Researcher: The target is the mini-circle protein from Streptomyces, or possibly one domain of it, and the binder is a 64-residue minibinder.

Target sequence: MPTMADPRMDECEELLAAWQEHRAALRRALAGLTDDQARSTPSVSTLSLASLLTHAVRGEPAWIPVIAGRGADWLQRDGQAEFEVPAAETVAGLLAEHERVGTEVAQAVRAVKDFDERVPMPKTPWGPQDEPRTVRWILLHLIGEAARHAGHADLIRESLDGANAFDLQQAAPDA

Starting binder: SSDLEKMPMPDLVALYFDVKDYYDRAKDNPDAYGVSDEELEEMEAFLEALEAELDRRNFYMFYY

Computed backbone of the complex, before any changes:
């Protein structure tokens, strides 16, 4: 009987699991908060927990056509505006959208036949001009971004009410 | 500037292409476009400000 890491878990599922783990840490940082608390900026940064989730739900799906090898036109994409929380937005709405987006991105990743295939990167006249990259690189980028924002979220939550990531994992094991 | 930071992306992109296109043509042939050295310097400074704001927004797409 296999008692070590399951040798049938392929690289795609290992990378998706790592990505979803960091995204779950981001969601846990909002546990039990009101909409006003989620919008607050209690740290030295202008980031809020709501802004981080808003960025995730807007930014993550932008990678779907790139992952699919169709490229993407990001000419009108505004990275700053992706952090702007809509006035009517709620914590519940953001969490639901974040879960839906995660499913859609994972579906696109699972449809990829060759993670070593190089795909065209998004391009703008003023942005970085990247060579084509592997789909594996895109997943590593998504993992890194999710982990970075989970770290931001942990500090924001701790600044708000003192709850740290360990406390939140014990109180809200939602993944 | 704070005005550029508030500009909606479609307006900022359109402004960038308009300024960039005119500057490149005027720089290459200033007498034909009737631009002075001082006017070219002003356009260059404005283009640098536009590029800086676009780069700031782009940072959030790729590095954040």

What is the site like?

Modeller: Target helices supply aromatic and polar side chains, and loops carry Trp74 to Asp78 and Met121 to Gly127. The binder meets them with its second and third helices and its tail. All structures and binding effects here are calculated, not measured. Each candidate is compared with the reference, the best design so far.

Researcher: What does Leu54 to Ile do in the binder's third helix?

Modeller: It is predicted to be neutral, so the reference stays. Both side chains rest against target Trp126, whose ring seems to accept either similarly sized hydrocarbon.

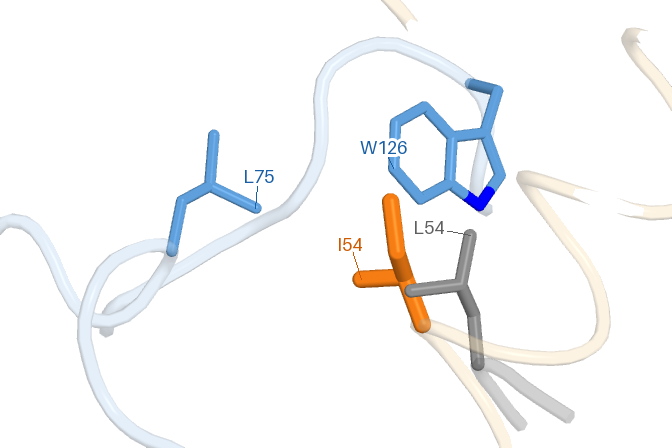
Leu54 to Ile near Leu75 and Trp126, with the old side chain gray, the new one orange and target residues blue. Throughout, dashed lines are the polar contacts of just the one model drawn; the text goes by what most predictions agree on, which may be fewer bonds.

Researcher: And Tyr16 to Lys, Arg57 to Gln and Tyr60 to His?

Modeller: The calculation disfavors them and cannot place the binder reliably. In the reference, Tyr16 touches target Trp126, Arg57 forms a salt bridge with target Asp78, and Tyr60 covers target Gly79, Gln80 and Phe83. Losing aromatic surface or the charge pair could each matter.

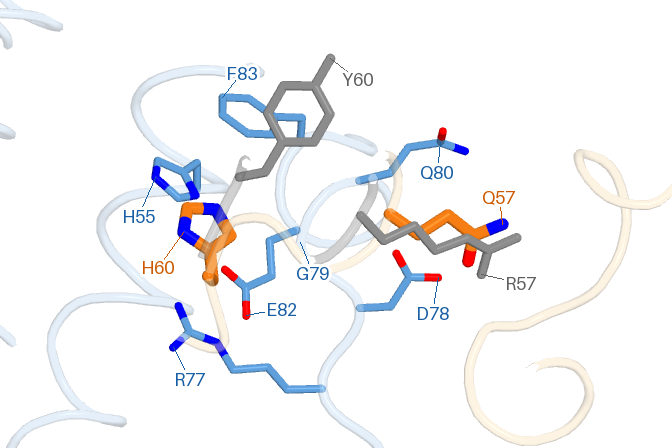
Tyr60 to His and Arg57 to Gln, overlaid on the earlier pose, near target Asp78, Gln80 and Phe83.

Researcher: What about Val13 to Leu, Tyr60 to Phe and Tyr63 to Phe?

Modeller: This candidate underperforms in silico, and its pose is uncertain. The edits enlarge a second-helix side chain facing target Leu75 and Trp126 and remove hydroxyls from the third helix, where Tyr63 only grazes the target. The contacts don't identify a cause.

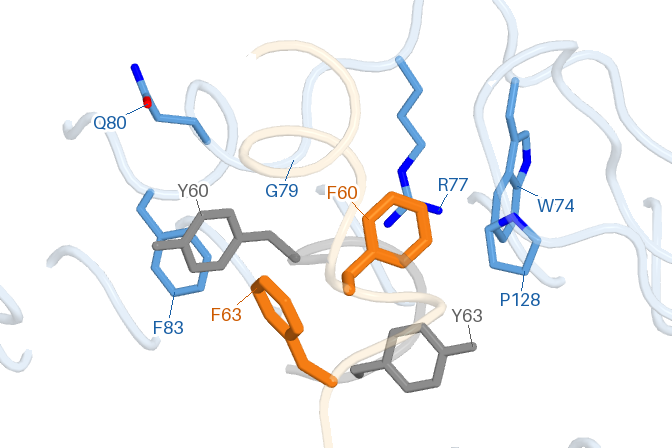
Tyr60 to Phe and Tyr63 to Phe, overlaid on the earlier pose, near target Gln80, Phe83 and Pro128.

Researcher: Met9 to Glu, Leu54 to Tyr and Tyr63 to Pro?

Modeller: A predicted loss, without a dependable pose. Met9, in the second helix, lies along target Gln76, Arg77 and Asp78, where glutamate might be repelled by the aspartate. Tyrosine could also crowd target Trp126, and proline could distort the helix end.

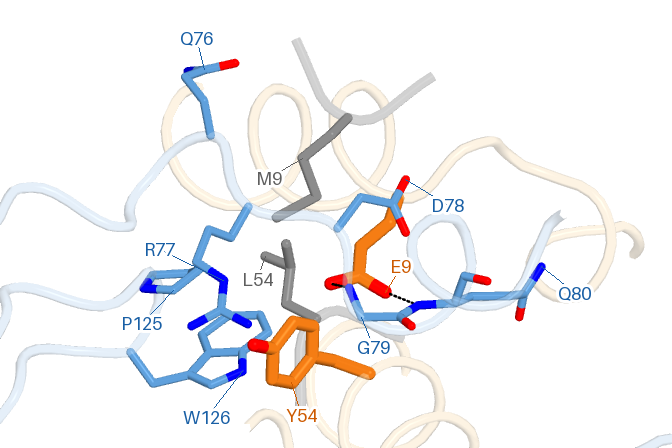
Met9 to Glu and Leu54 to Tyr near target Gln76, Asp78 and Trp126.

Researcher: Suppose Met9 to Glu comes with Val13 to His and Tyr60 to Trp.

Modeller: That is predicted to be deleterious, and the binding mode is unresolved. Besides the added charge, a polar ring replaces valine by target Leu75, and a bulkier ring replaces tyrosine by target Phe83. Their effects can't be separated.

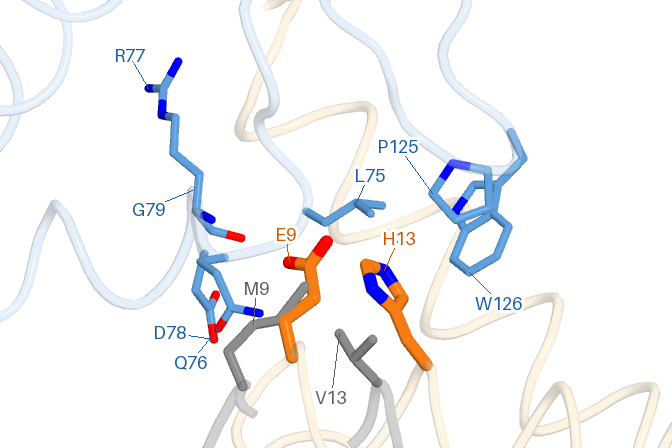
Met9 to Glu and Val13 to His near target Leu75, Asp78 and Trp126.

Researcher: How does Met9 to Val fare alone?

Modeller: It is disfavored by the calculation, with no trustworthy placement. Short, branched valine probably cannot follow the target's Gln76 to Asp78 stretch as flexible methionine does.

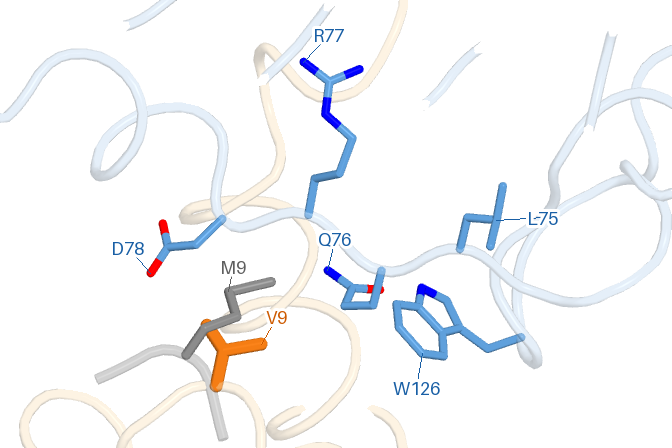
Met9 to Val beside target Gln76, Arg77 and Asp78.

Researcher: Val13 to Leu, Phe17 to Gly and Glu53 to Asn?

Modeller: Together they are predicted to be neutral and aren't kept. Leu13 shifts to target Pro125, while Gly17 gives up the phenylalanine's contacts with target Leu75, Pro125 and Trp126. Asn53 has no stable partner. Binder Met9 leaves target Gln76 and Arg77, but binder Glu5 gains a hydrogen bond to target Gln80, so the changes may offset each other.

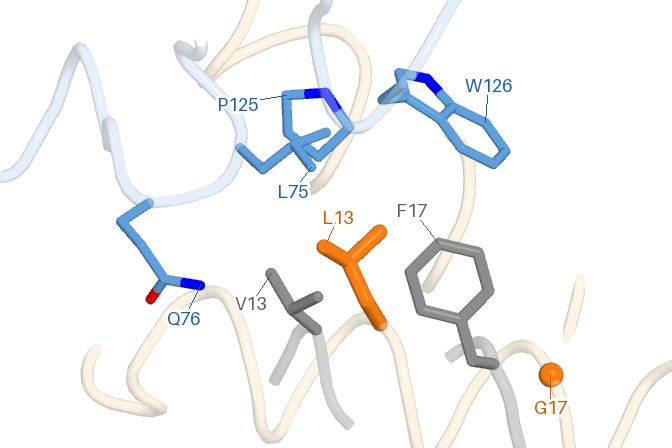
Val13 to Leu and Phe17 to Gly near target Leu75, Pro125 and Trp126.

Researcher: What of Arg56 to Thr, Tyr60 to Leu and Phe62 to Val?

Modeller: They underperform in silico, leaving the pose in doubt. Arg56 hydrogen-bonds to target Gln80 in the reference, and the rings of Tyr60 and Phe62 meet target Phe83 and Trp74. Smaller side chains may leave those partners out of reach.

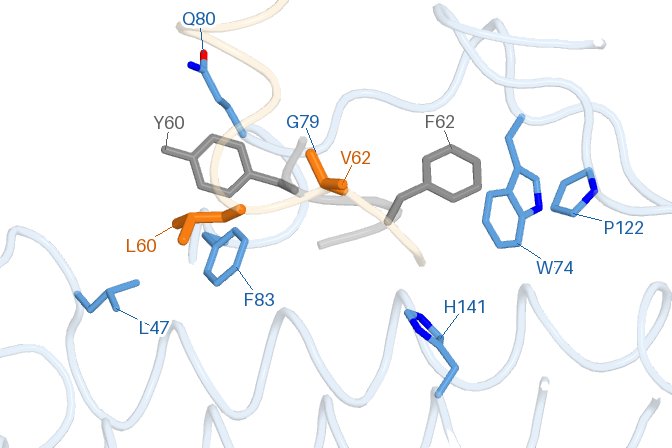
Phe62 to Val and Tyr60 to Leu near target Trp74, Gln80 and Phe83.

Researcher: Pro10 to Ala and Asp28 to Ala, in the second helix?

Modeller: The pair gives a predicted loss and no reliable pose. Pro10 only brushes target Gln76 and Asp28 has no lasting target contact, so the interface doesn't explain it.

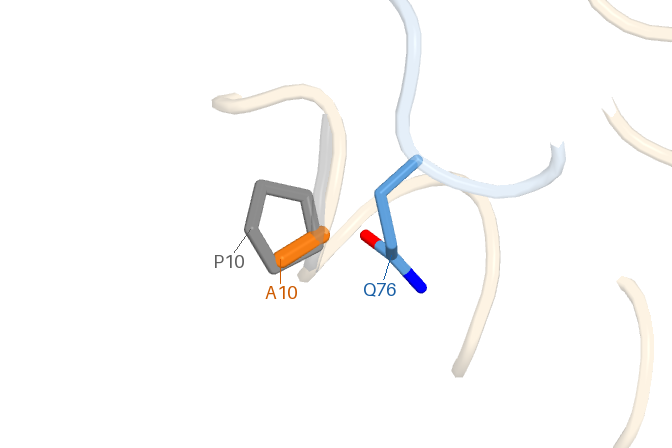
Pro10 to Ala, overlaid on the earlier pose, beside target Gln76.

Researcher: Met9 to Gln with Glu53 to Gln?

Modeller: A large predicted gain, making this the new reference. Gln9 keeps methionine's contacts and adds hydrogen bonds to the backbone of target Leu75 and Arg77. Gln53, in the third helix, hydrogen-bonds to target Gln80, which glutamate hardly reached, while binder Arg56 loses its own bond there. Long, neutral amides can both donate and accept hydrogen bonds, which seems to suit this loop and its neighboring helix. The credit belongs to the pair.

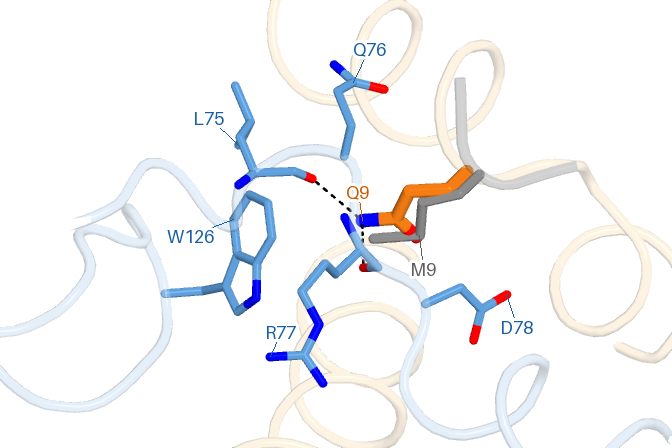
Met9 to Gln beside target Leu75, Gln76, Arg77 and Asp78.

Researcher: Then Gln9 to Asp?

Modeller: It is predicted to be strongly deleterious, with no settled pose. Aspartate is shorter, lacks the amide's donor group and brings negative charge near target Asp78. With valine also disfavored, the position appears to need length and probably neutrality.

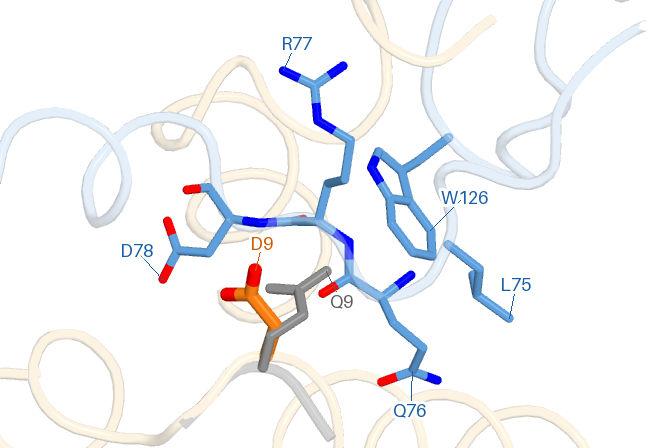
Gln9 to Asp, overlaid on the earlier pose, beside target Leu75, Arg77 and Asp78.

Researcher: Gln53 to Arg, Asp55 to Glu and Arg56 to Gly?

Modeller: The calculation heavily disfavors this candidate and finds no convincing placement. It replaces both Gln53 and Arg56, which engage target Gln80, and glycine may weaken the helix. Asp55 only skims target Trp126 and Gly127, but its edit can't be judged separately.

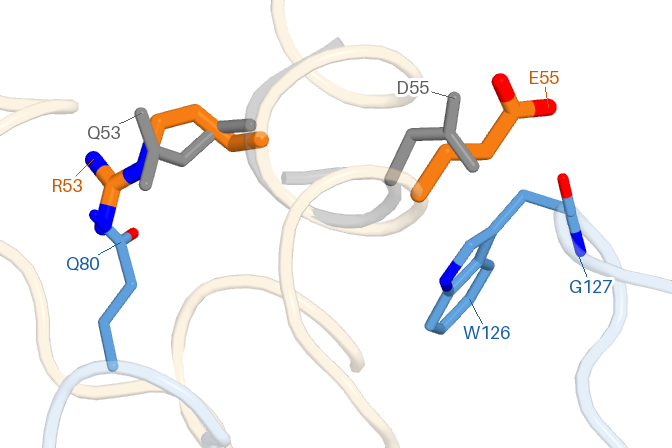
Asp55 to Glu and Gln53 to Arg, overlaid on the earlier pose, near target Gln80, Trp126 and Gly127.

Researcher: What happens with Tyr63 to Ser?

Modeller: It underperforms in silico. Its backbone hydrogen bond to target Arg148 survives, and binder Tyr64 gains contact with target Leu47. However, binder Gln53 loses its bond to target Gln80, and binder Phe62 loses target Pro122 and a backbone bond to target His141. The tyrosine may help position its neighbors.

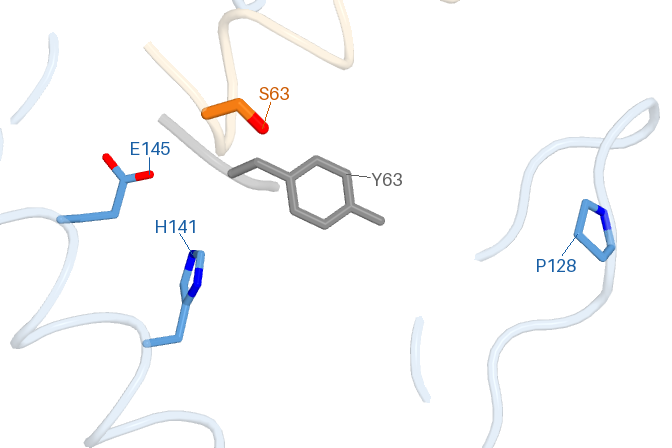
Tyr63 to Ser near target Pro128, His141 and Glu145.

Researcher: Asn58 to Trp, in the third helix?

Modeller: The calculation favors it, and it becomes the reference. Asparagine touches and hydrogen-bonds to target Thr124. Tryptophan gives up that bond but spans target Trp74, Pro122, Lys123 and Thr124, so its broad ring probably fills space between the loops. Binder Phe62 also reaches target Trp137, and binder Tyr64 gains a backbone hydrogen bond to target His55.

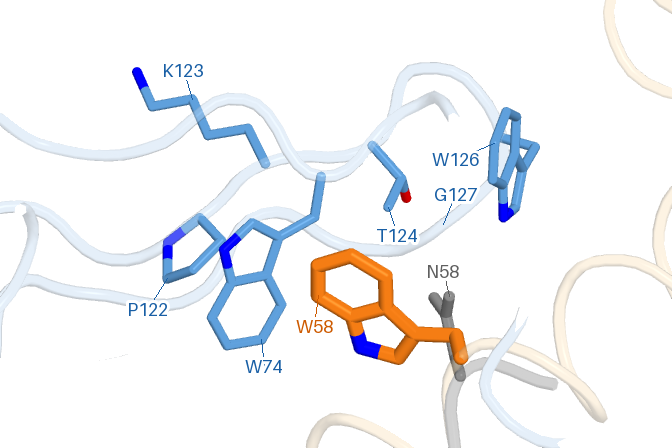
Asn58 to Trp among target Trp74, Pro122, Lys123 and Thr124.

Researcher: Leu54 to Val with Tyr64 to Asn?

Modeller: That brings a large predicted loss and an uncertain pose. Tyr64, the binder's last residue, nestles against target Phe83, Arg148, His149 and His152, a surface asparagine is probably too small to cover. Valine may also fall short of target Trp126.

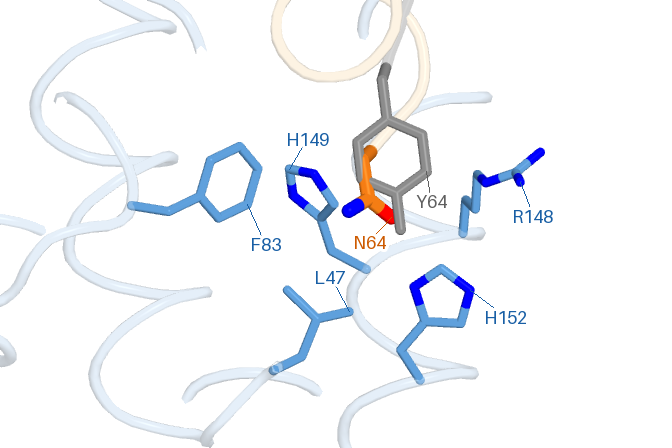
Tyr64 to Asn near target Phe83, Arg148, His149 and His152.

Researcher: Asp55 to Asn, Met61 to Ala and Phe62 to Tyr?

Modeller: The combination outperforms in silico and takes over as the reference. Asn55 now meets target Trp126 and hydrogen-bonds to its backbone. Ala61 gives up target Trp74 and Gly79 but stays against target Arg77, adding a backbone hydrogen bond. Tyr62 keeps the ring's contacts with target Trp63, Trp74, Pro122 and Trp137, reaches target Met121, and hydrogen-bonds to target Asp130. A hydroxyl plausibly suits an aromatic pocket with an acidic edge, though no edit is isolated.

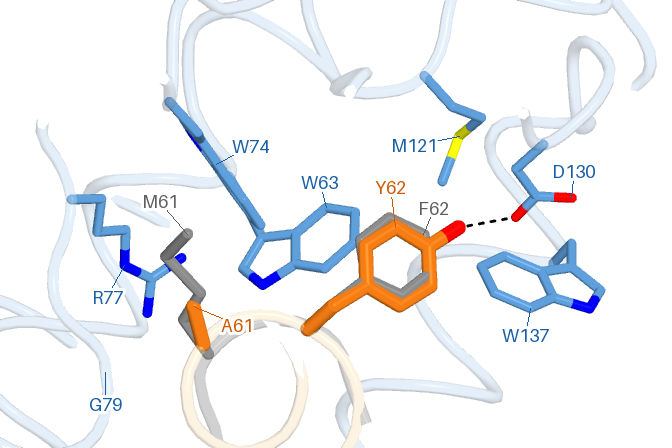
Phe62 to Tyr and Met61 to Ala near target Trp63, Trp74, Arg77, Asp130 and Trp137.

Researcher: Tyr60 to Gln?

Modeller: It is predicted to be deleterious. Glutamine keeps target Gly79 and Gln80, even hydrogen-bonding to the latter, but loses target Phe83. The contact between rings seems worth more than that bond.

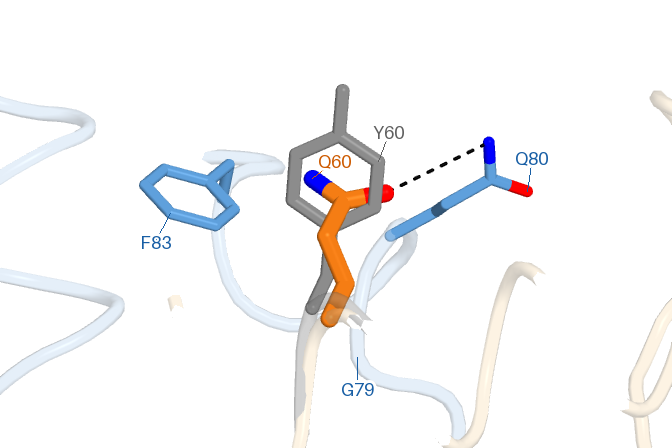
Tyr60 to Gln beside target Gly79, Gln80 and Phe83.

Researcher: And Phe17 to Leu?

Modeller: The prediction is neutral, so phenylalanine stays. Leucine loses target Leu75 and scarcely reaches target Pro125, and binder Asn55 lets go of target Trp126. Those contacts appear dispensable here.

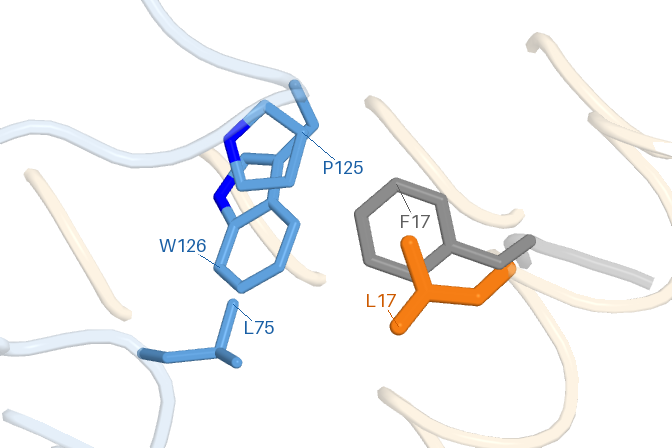
Phe17 to Leu near target Leu75, Pro125 and Trp126.

Researcher: Which design comes out best overall?

Modeller: The one carrying Met9 to Gln, Glu53 to Gln, Asp55 to Asn, Asn58 to Trp, Met61 to Ala and Phe62 to Tyr. It far outperforms the start in silico, with a confidently modelled interface.

Final binder: SSDLEKMPQPDLVALYFDVKDYYDRAKDNPDAYGVSDEELEEMEAFLEALEAQLNRRWFYAYYY

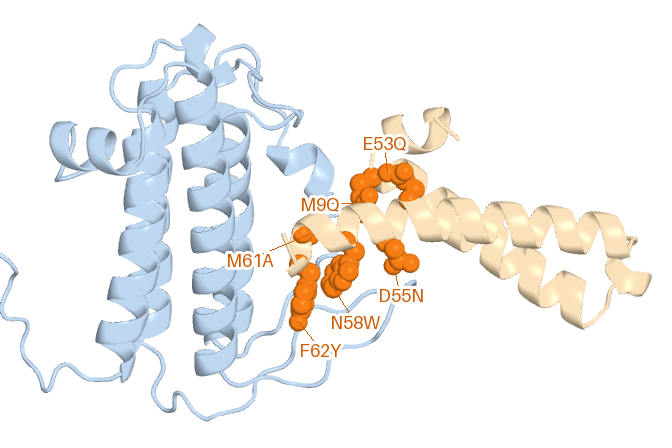
The final complex, with the target pale blue, the binder pale orange and side chains that differ from the start as orange spheres.

Researcher: So what does this target want from a binder?

Modeller: The predictions favor large aromatics toward the binder's end: Trp58 between the target loops, Tyr60 against target Phe83, Tyr62 in the tryptophan-lined pocket and Tyr64 by the target's His149 and His152. They also favor neutral amides, with Gln9 reaching the target's Leu75 and Arg77 backbone and Gln53 meeting target Gln80. Asn55 and Ala61 have support only alongside Tyr62.

The favored designs retain binder Arg57 opposite target Asp78, and Val13, Tyr16 and Leu54 around target Trp126. Position 54 accepts isoleucine, and position 17 tolerates smaller residues. The calculations argue against short or acidic side chains at 9, serine at 63, and trading the ring at 60 for a hydrogen bond. Less certainly, since other edits came along, they disfavor shrinking 62 or 64.